Researcher: The target is very short patch repair endonuclease from Aestuariivirga sp.: MTKKERNKSNDTAKLRSRIMRAVGSKATSCERAVRDCLRPLGLRMRYNVASLPGKPDIVIPSLKFAIFVHGCFWHGHGCKRGARAPKTNAAYWTAKIAGNRARDRRNAAALRRAGWSVISIWECDSGRVRKRKLKALQEQNAGRKVTGLR

The starting design is a 92-residue minibinder: SFVKLVEMYLIFIARGARELPPDEFKEFIKDQKKELKKDFKKALKKIKKPKDKKLLKKFKKQLEGILKLEDKKETLKAVVKMVDEMIEELEK

Predicted starting complex, target first:
Amino acid sequence: MTKKERNKSNDTAKLRSRIMRAVGSKATSCERAVRDCLRPLGLRMRYNVASLPGKPDIVIPSLKFAIFVHGCFWHGHGCKRGARAPKTNAAYWTAKIAGNRARDRRNAAALRRAGWSVISIWECDSGRVRKRKLKALQEQNAGRKVTGLR
Amino acid sequence: SFVKLVEMYLIFIARGARELPPDEFKEFIKDQKKELKKDFKKALKKIKKPKDKKLLKKFKKQLEGILKLEDKKETLKAVVKMVDEMIEELEK
């Protein structure tokens, strides 16, 4: 394999990697990881709940927790993935992302006014960050059990 | 380069299919069809080599075929297929 052929193969391998990252279901994988983390609590979970503002991906009615799993790009997260705005047709993308961010804020505010706790899990969140965000839910569940035994 | 333009559209389509609700995905697809026509018209005017122009026209046709799919799962399958075919062409 010549040096030119090796460099060409490396360039196309990097190209494929960038596109396949966009194809990969990190948000779906995050949603499954959240479900797996919460399953041992034995709480009833509901999914994609259209009756609540923003159609939360996971809802725990007994604790009034609503959980959103967001793609960083489309929901305008400030991480490297979310900050990577396309240069082509920038005005369209800026307006679309800003609209999504505004809608996300309104939905979260509406849920909180109705007494819900709202957790946002981003596709860029590490497993450690996800577990930390979910710990507050687990602690509230433990507190309810202690209170109920009093 | 025109390869970067094609890559950008594959990434946009894949992320749209992953992250958008079905009705927003349909609207997104309409917008991508319109922008693709504009962007590729400009890119084709700039290309001097007939081989590169022929290749970009092939990729444009493949992208247009993907944008006819309104089902998110089928769209993602088509993106994967096109990526593999694109790499075969580029490694020739």
């Amino acid at each position: 394999m010549t040096k030119k052929e090796r460099n060409k193969s490396n360039d196309t391998a990097k190209l494929r990697s960038r596109i396949m990252r966009a194809v990969g279901s990190k948000a779906t994988s995050c949603e499954r990881a959240v479900r797996d983390c919460l399953r041992p609590l034995g709480l009833r979970m509901r999914y994609n709940v259209a009756s609540l503002p923003g159609k939360p991906d996971i809802v725990i009615p007994s604790l009034k927790f609503a959980i959103f799993v967001h793609g960083c790009f489309w929901h305008g997260h400030g991480c490297k993935r979310g900050a990577r705005a396309p240069k082509t047709n920038a005005a369209y993308w800026t307006a679309k992302i800003a609209g999504n961010r505004a809608r996300d804020r309104r939905n979260a505010a509406a849920l909180r006014r109705a007494g819900w706790s709202v957790i946002s899990i981003w596709e860029c969140d590490s497993g450690r960050v996800r577990k930390r965000k979910l710990k507050a839910l687990q602690e509230q569940n433990a507190g309810r059990k202690v209170t109920g035994l009093r | 380069s025109f390869v970067k333009l094609v890559e950008m559209y594959l990434i946009f389509i894949a992320r749209g299919a992953r992250e958008l609700p079905p009705d927003e995905f349909k609207e997104f697809i309409k917008d991508q069809k319109k922008e693709l026509k504009k962007d590729f018209k400009k890119a084709l005017k700039k290309i001097k080599k007939p081989k590169d122009k022929k290749l970009l026209k092939k990729f444009k046709k493949q992208l247009e075929g993907i944008l006819k799919l309104e089902d998110k799962k089928e769209t993602l399958k088509a993106v994967v297929k096109m990526v593999d075919e694109m790499i075969e062409e580029l490694e020739k």

Where do they meet?

Modeller: Every structure and outcome here is computed, and none is measured. Binder helices 1 and 4 lie along the target helix carrying Leu15, Ile19 and Val23. Binder helices 1 and 2 also reach a patch around target Phe73, Trp74, Pro86 and Trp93.

Researcher: Would I11L+L90Q leave predicted binding unaffected?

Modeller: No, it drops sharply, and no reliable complex emerges. Binder Ile11 originally rests against target Arg18, Ile19 and Ala22, and binder Leu90 against target Thr12. Altered shape at 11 or added polarity at 90 could be responsible.

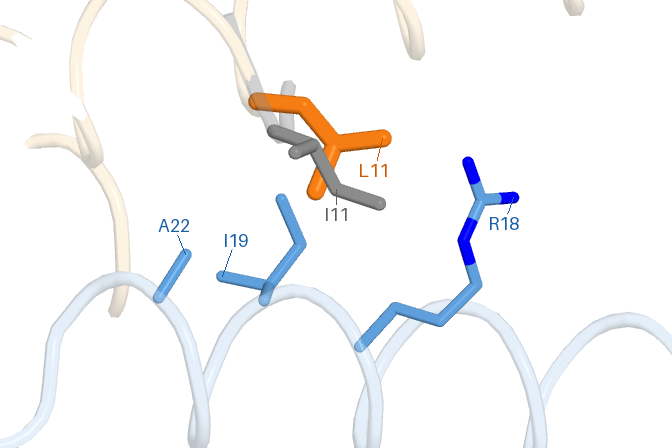
I11L beside target Arg18, Ile19 and Ala22, with the old side chain gray, the new orange and target residues blue. Only one of the repeated predictions is pictured each time, with dashes for its possible hydrogen bonds; some don't hold up in repeat predictions, and the text doesn't count them.

Researcher: How does predicted binding shift, if at all, with L20I+D84N+E91L?

Modeller: It shifts upward, making this the current lead. Binder Ile20 keeps the contact with target Trp74, and binder Asn84 hydrogen-bonds to target Arg16 in place of a salt bridge. Binder Leu91 gives up a hydrogen bond to target Thr12 but lies against both it and Lys8. No single replacement can take the credit.

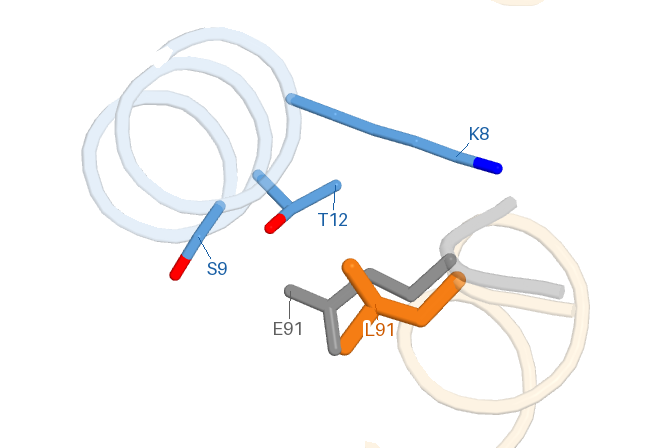
E91L with target Lys8, Ser9 and Thr12.

Researcher: Is A14F+R18V predicted to bind more strongly?

Modeller: No, it appears much weaker. Binder Ala14 sits against target Ala22 and Val23, while phenylalanine touches only Val23. Valine loses binder Arg18's hydrogen bond to the target Ala22 backbone and its salt bridge with target Glu123. Binder helix 1 also loses contacts with target Ile19, perhaps because the bulky ring displaces it.

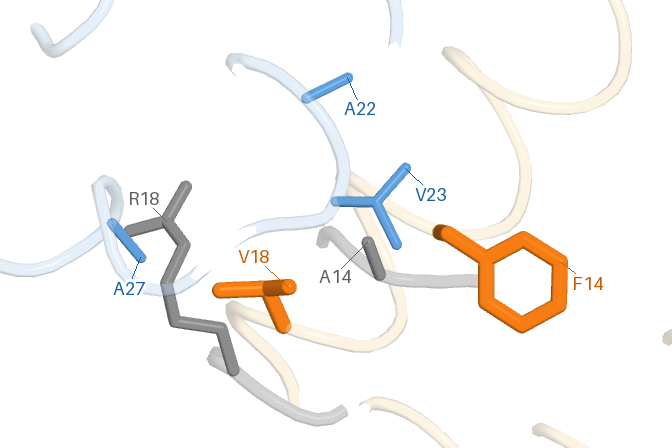
A14F+R18V with target Ala22, Val23 and Ala27, the old binder overlaid on the new pose.

Researcher: How does Q32R alter the modelled interaction?

Modeller: It leaves it essentially unaltered, so the current lead stays. Binder Gln32 has no lasting contact; arginine reaches target Trp93, without evident benefit.

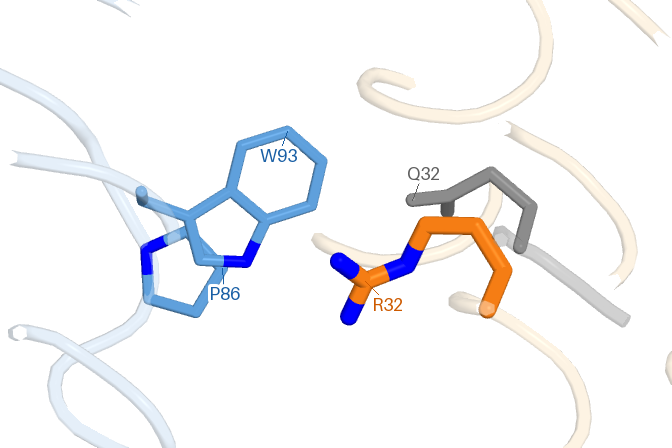
Q32R with target Pro86 and Trp93.

Researcher: Is it true that R18K would leave binding unaffected?

Modeller: Yes, the prediction is about the same, and arginine stays. Binder Lys18 touches target Ser25 instead of bonding to Ala22 and Glu123, which suggests those bonds are dispensable.

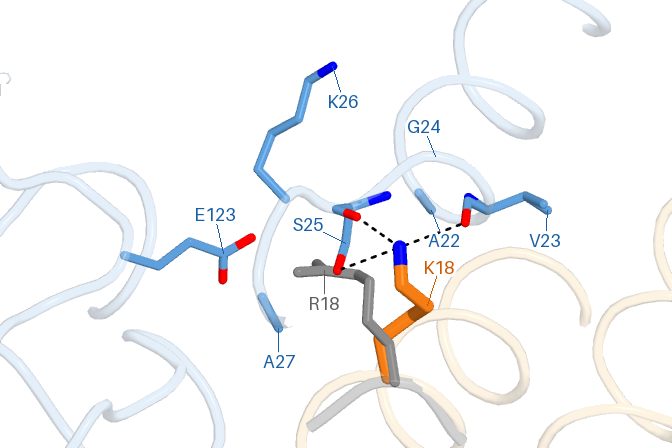
R18K with target Ala22 through Ala27 and Glu123.

Researcher: Can you tell me how predicted binding shifts with D39H+V83Y+I87V?

Modeller: It shifts far downward, leaving no dependable pose. In the current lead, binder Asp39 has no regular partner, while binder Val83 meets target Arg16 and Ile19, and binder Ile87 meets target Thr12 and Arg16. Tyrosine may crowd this helix pairing, or the smaller valine may loosen it.

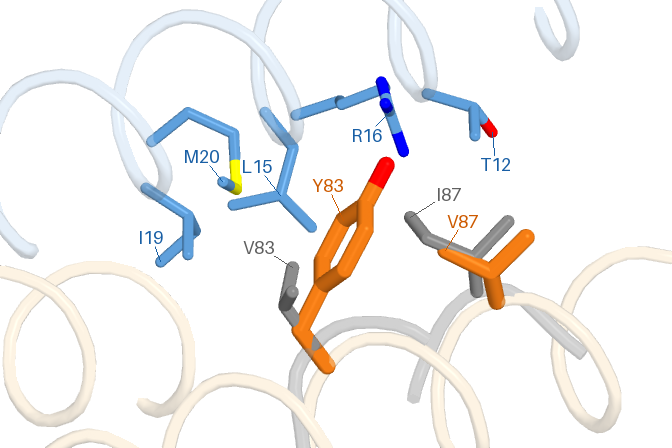
V83Y+I87V with target Thr12, Leu15, Arg16, Ile19 and Met20.

Researcher: Is E7Y+E24L+I87E predicted to bind more strongly?

Modeller: No, it appears far weaker, and its placement is uncertain. Tyrosine cannot keep binder Glu7's salt bridge with target Arg18, and glutamate puts charge where binder Ile87 makes nonpolar contact. Either seems likelier to matter than replacing binder Glu24, which only grazes target Trp74.

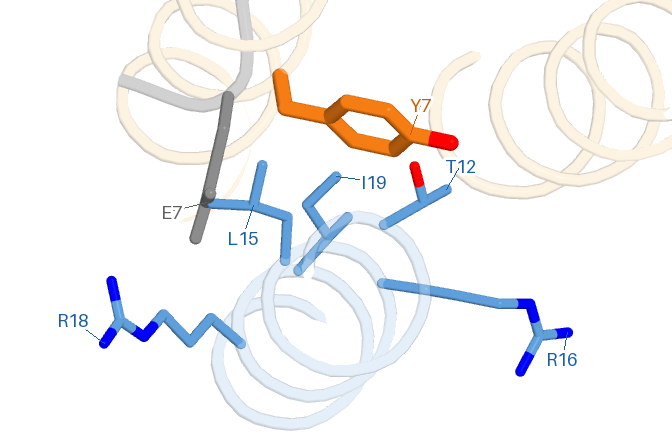
E7Y with target Thr12, Leu15, Arg16, Arg18 and Ile19.

Researcher: What does R18Q+L91E do to the modelled interaction?

Modeller: It leaves it about the same, so neither is kept. Binder Gln18 trades arginine's bonds for a hydrogen bond to the target Val23 backbone, and binder Glu91 recovers its hydrogen bond to target Thr12. Both positions seem to accept alternatives.

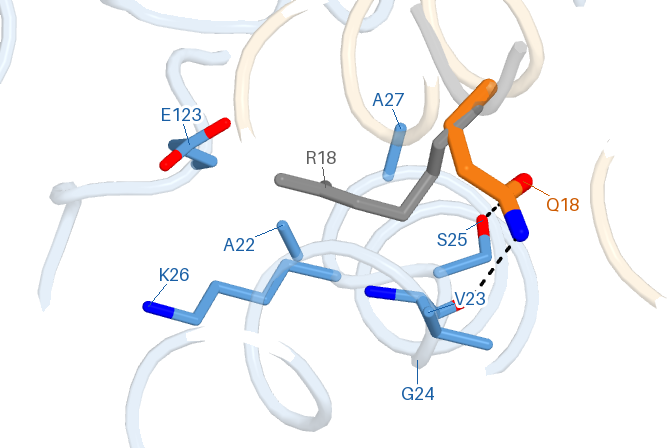
R18Q with target Ala22 through Ala27 and Glu123.

Researcher: Would K34E+E35D leave predicted binding unaffected?

Modeller: No, it rises, and this mutant becomes the current lead. Neither helix 2 position previously holds a steady contact. Now binder Glu34 touches target Thr88, and binder Asp35 hydrogen-bonds to Thr88 and to the target backbone at Lys87 and Thr88. The shorter carboxylate plausibly fits this loop, and removing a lysine may also suit such a basic target.

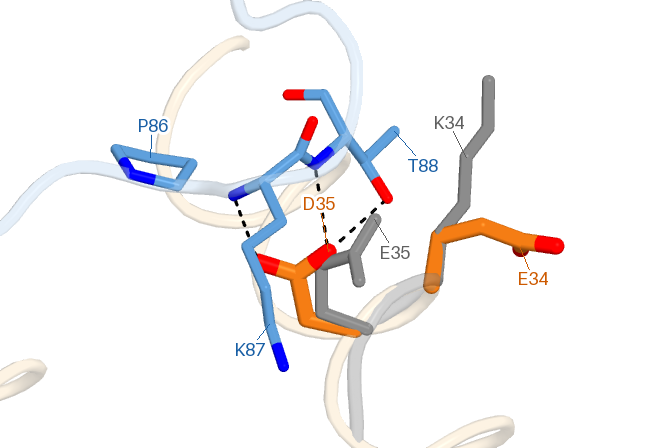
K34E+E35D with target Pro86, Lys87 and Thr88, the old binder overlaid on the new pose.

Researcher: How does predicted binding shift, if at all, with V83A?

Modeller: It doesn't shift appreciably, and valine stays. Binder Ala83 loses target Arg16 but keeps Ile19, while binder Ile87 gains target Leu15. A smaller side chain seems tolerable here.

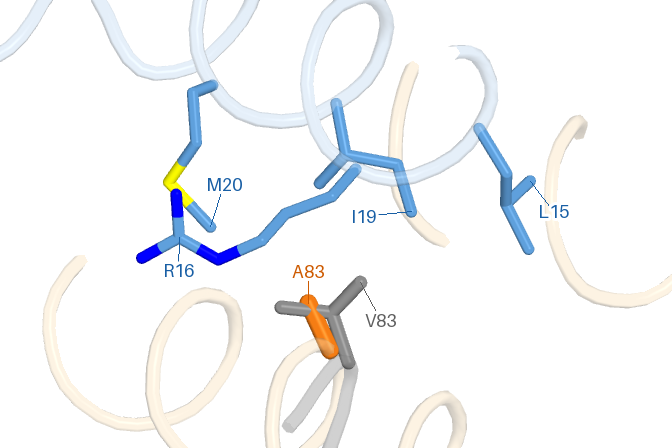
V83A with target Leu15, Arg16, Ile19 and Met20.

Researcher: Is A14I+D31F+D35N predicted to bind more strongly?

Modeller: No, it appears weaker. Binder Ile14 still meets target Ala22 and Val23, but its neighbours lose contacts along that helix. Phenylalanine drops binder Asp31's hydrogen bond to target Trp93 and lies against Asn89 and Tyr92. Binder Asn35 bonds to target Asn89 instead of Lys87 and Thr88. Added bulk and lost loop anchoring may both contribute.

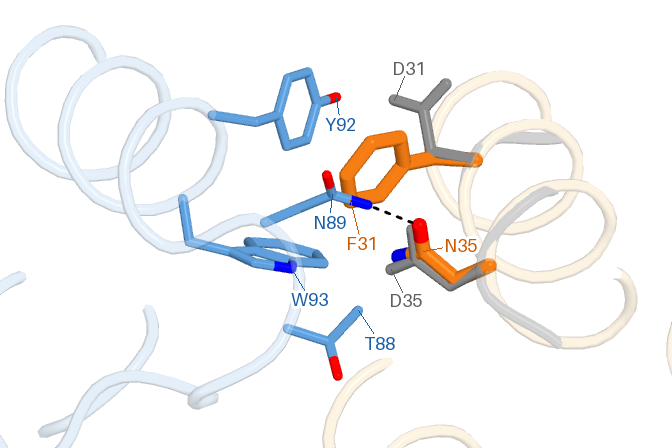
D31F+D35N with target Thr88, Asn89, Tyr92 and Trp93, the old binder overlaid on the new pose.

Researcher: How does R18V+E19I alter the modelled interaction?

Modeller: It is greatly diminished, with no trustworthy arrangement. Binder Arg18's bonds cannot survive, and isoleucine's side chain cannot reproduce binder Glu19's hydrogen bonds to the target backbone at Phe73 and Trp74. Those may outweigh Glu19's unfavorable closeness to target Glu123. However, valine at binder position 18 appears in an earlier steep drop too, and β-branched residues suit helices poorly.

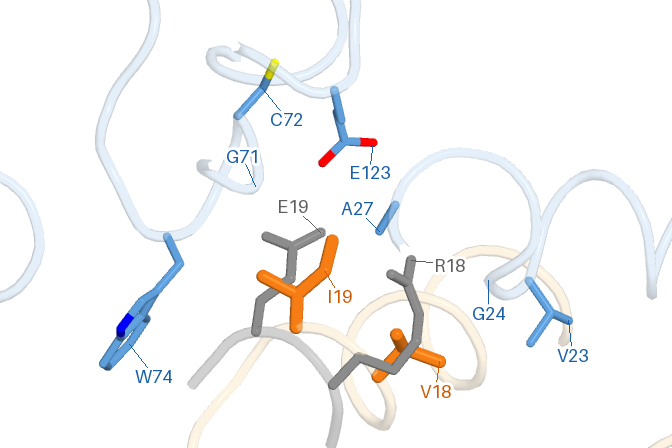
R18V+E19I with target Val23, Gly24, Ala27, Gly71, Cys72, Trp74 and Glu123.

Researcher: Is it true that F12Y+D31L+L90F would leave binding unaffected?

Modeller: No, it is predicted to drop. Binder Tyr12 keeps phenylalanine's contacts with target Arg84, Ala85 and Pro86 and adds backbone hydrogen bonds, while binder Phe90 additionally reaches target Leu15. Binder Leu31, though, loses the hydrogen bond to target Trp93, and binder Glu24 and Glu27 lose theirs to target Tyr92 and Asn89. Those polar losses may outweigh the gains.

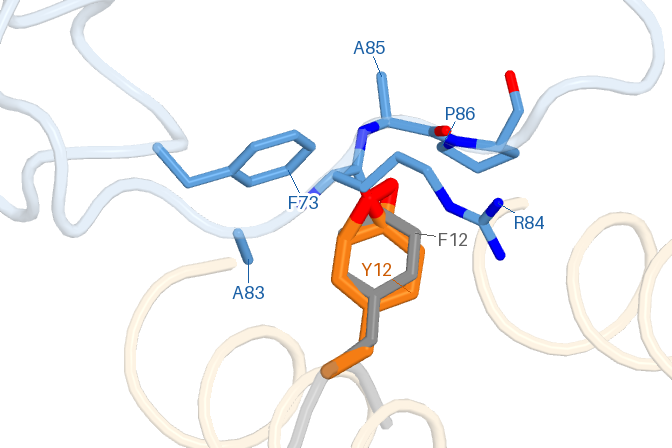
F12Y with target Phe73 and Ala83 through Pro86.

Researcher: Can you tell me how predicted binding shifts with P21T+E27Q+D35L?

Modeller: It shifts downward, and the binder sits differently. Threonine loses binder Pro21's contact with target Trp74, and glutamine loses binder Glu27's hold on target Asn89, Tyr92 and Trp93. Binder Leu35 lies against target Asn89 and Tyr92, without aspartate's hydrogen bonds. This again suggests that helix 2's acidic side chains help position it.

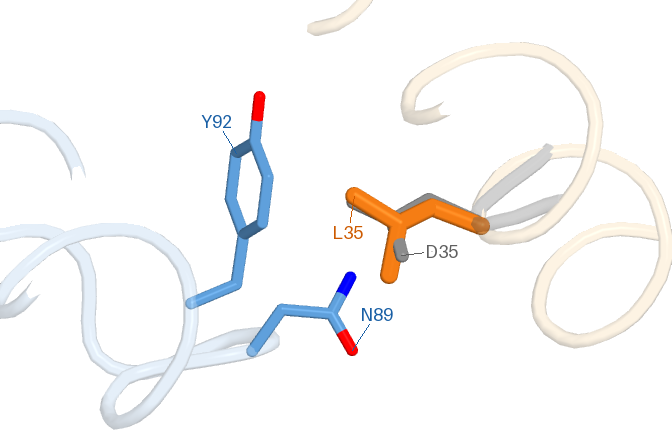
D35L with target Asn89 and Tyr92, the old binder overlaid on the new pose.

Researcher: Is R18A+F28W+L90S predicted to bind more strongly?

Modeller: No, it appears much weaker. Binder Trp28 meets the same target residues as phenylalanine: Phe73, Pro86 and Trp93. Binder Ala18 trades arginine's bonds for contact with target Lys26, and binder Ser90 hydrogen-bonds to target Thr12 but loses the backbone bond to Lys8. Helix 1 contacts with target Ile19 and Ala22 also thin out. The contacts don't single out a cause.

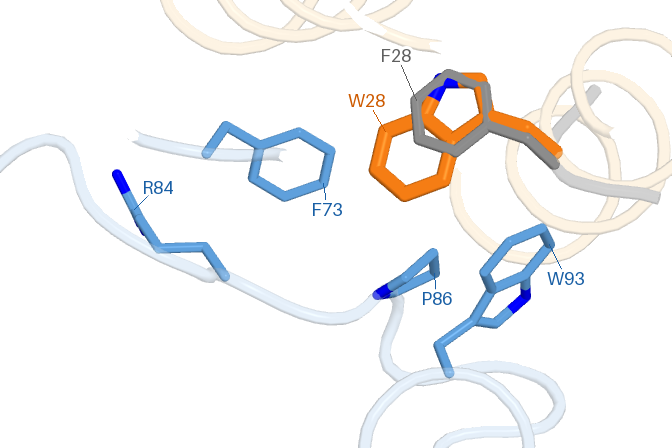
F28W with target Phe73, Arg84, Pro86 and Trp93.

Researcher: What does F12D do to the modelled interaction?

Modeller: It enhances it, giving a new current lead. Binder Phe12 lies along target Arg84, Ala85 and Pro86; aspartate touches only Arg84 but forms a salt bridge with it. As this replacement comes alone, the gain belongs to it, probably because charge pairing suits this basic loop better than a ring does.

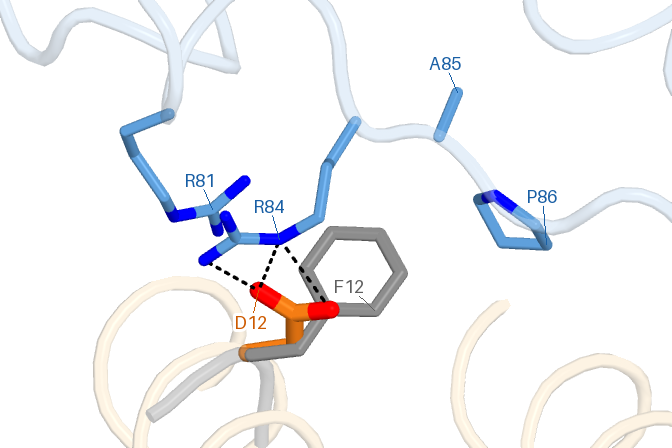
F12D with target Arg81, Arg84, Ala85 and Pro86.

Researcher: Which design is best overall?

Modeller: The one carrying F12D+L20I+K34E+E35D+D84N+E91L, predicted to bind far better than the start, with a confidently modelled interface: SFVKLVEMYLIDIARGAREIPPDEFKEFIKDQKEDLKKDFKKALKKIKKPKDKKLLKKFKKQLEGILKLEDKKETLKAVVKMVNEMIEELLK

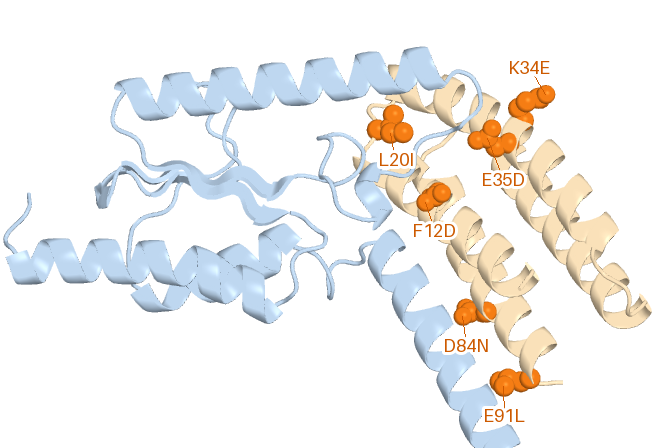
The final complex, with the target pale blue, the binder pale orange and side chains differing from the start as orange spheres.

Researcher: What does this target want from a binder?

Modeller: Along the target helix from Lys8 to Val23, the predictions favor a fitted nonpolar face: binder Ile11, Ala14, Val83, Ile87 and Leu90, with binder Glu7 pairing with target Arg18. Binder Ile20, Pro21 and Phe28 cover the aromatic patch of target Phe73, Trp74 and Trp93.

Around the target's loops, they favor acidic side chains: binder Asp12 for target Arg84, binder Glu19 for the backbone at target Phe73 and Trp74, and binder Glu27, Asp31, Glu34 and Asp35 for the stretch from target Pro86 to Trp93. Binder position 18 accepts arginine, lysine or glutamine, and 83 accepts alanine.

They argue against bulk at binder positions 14 and 83, small nonpolar residues at 18, polar ones at 87 and 90, and uncharged ones at 19, 31 and 35. Those warnings all come from combined replacements, so each is less certain than the case for aspartate at 12.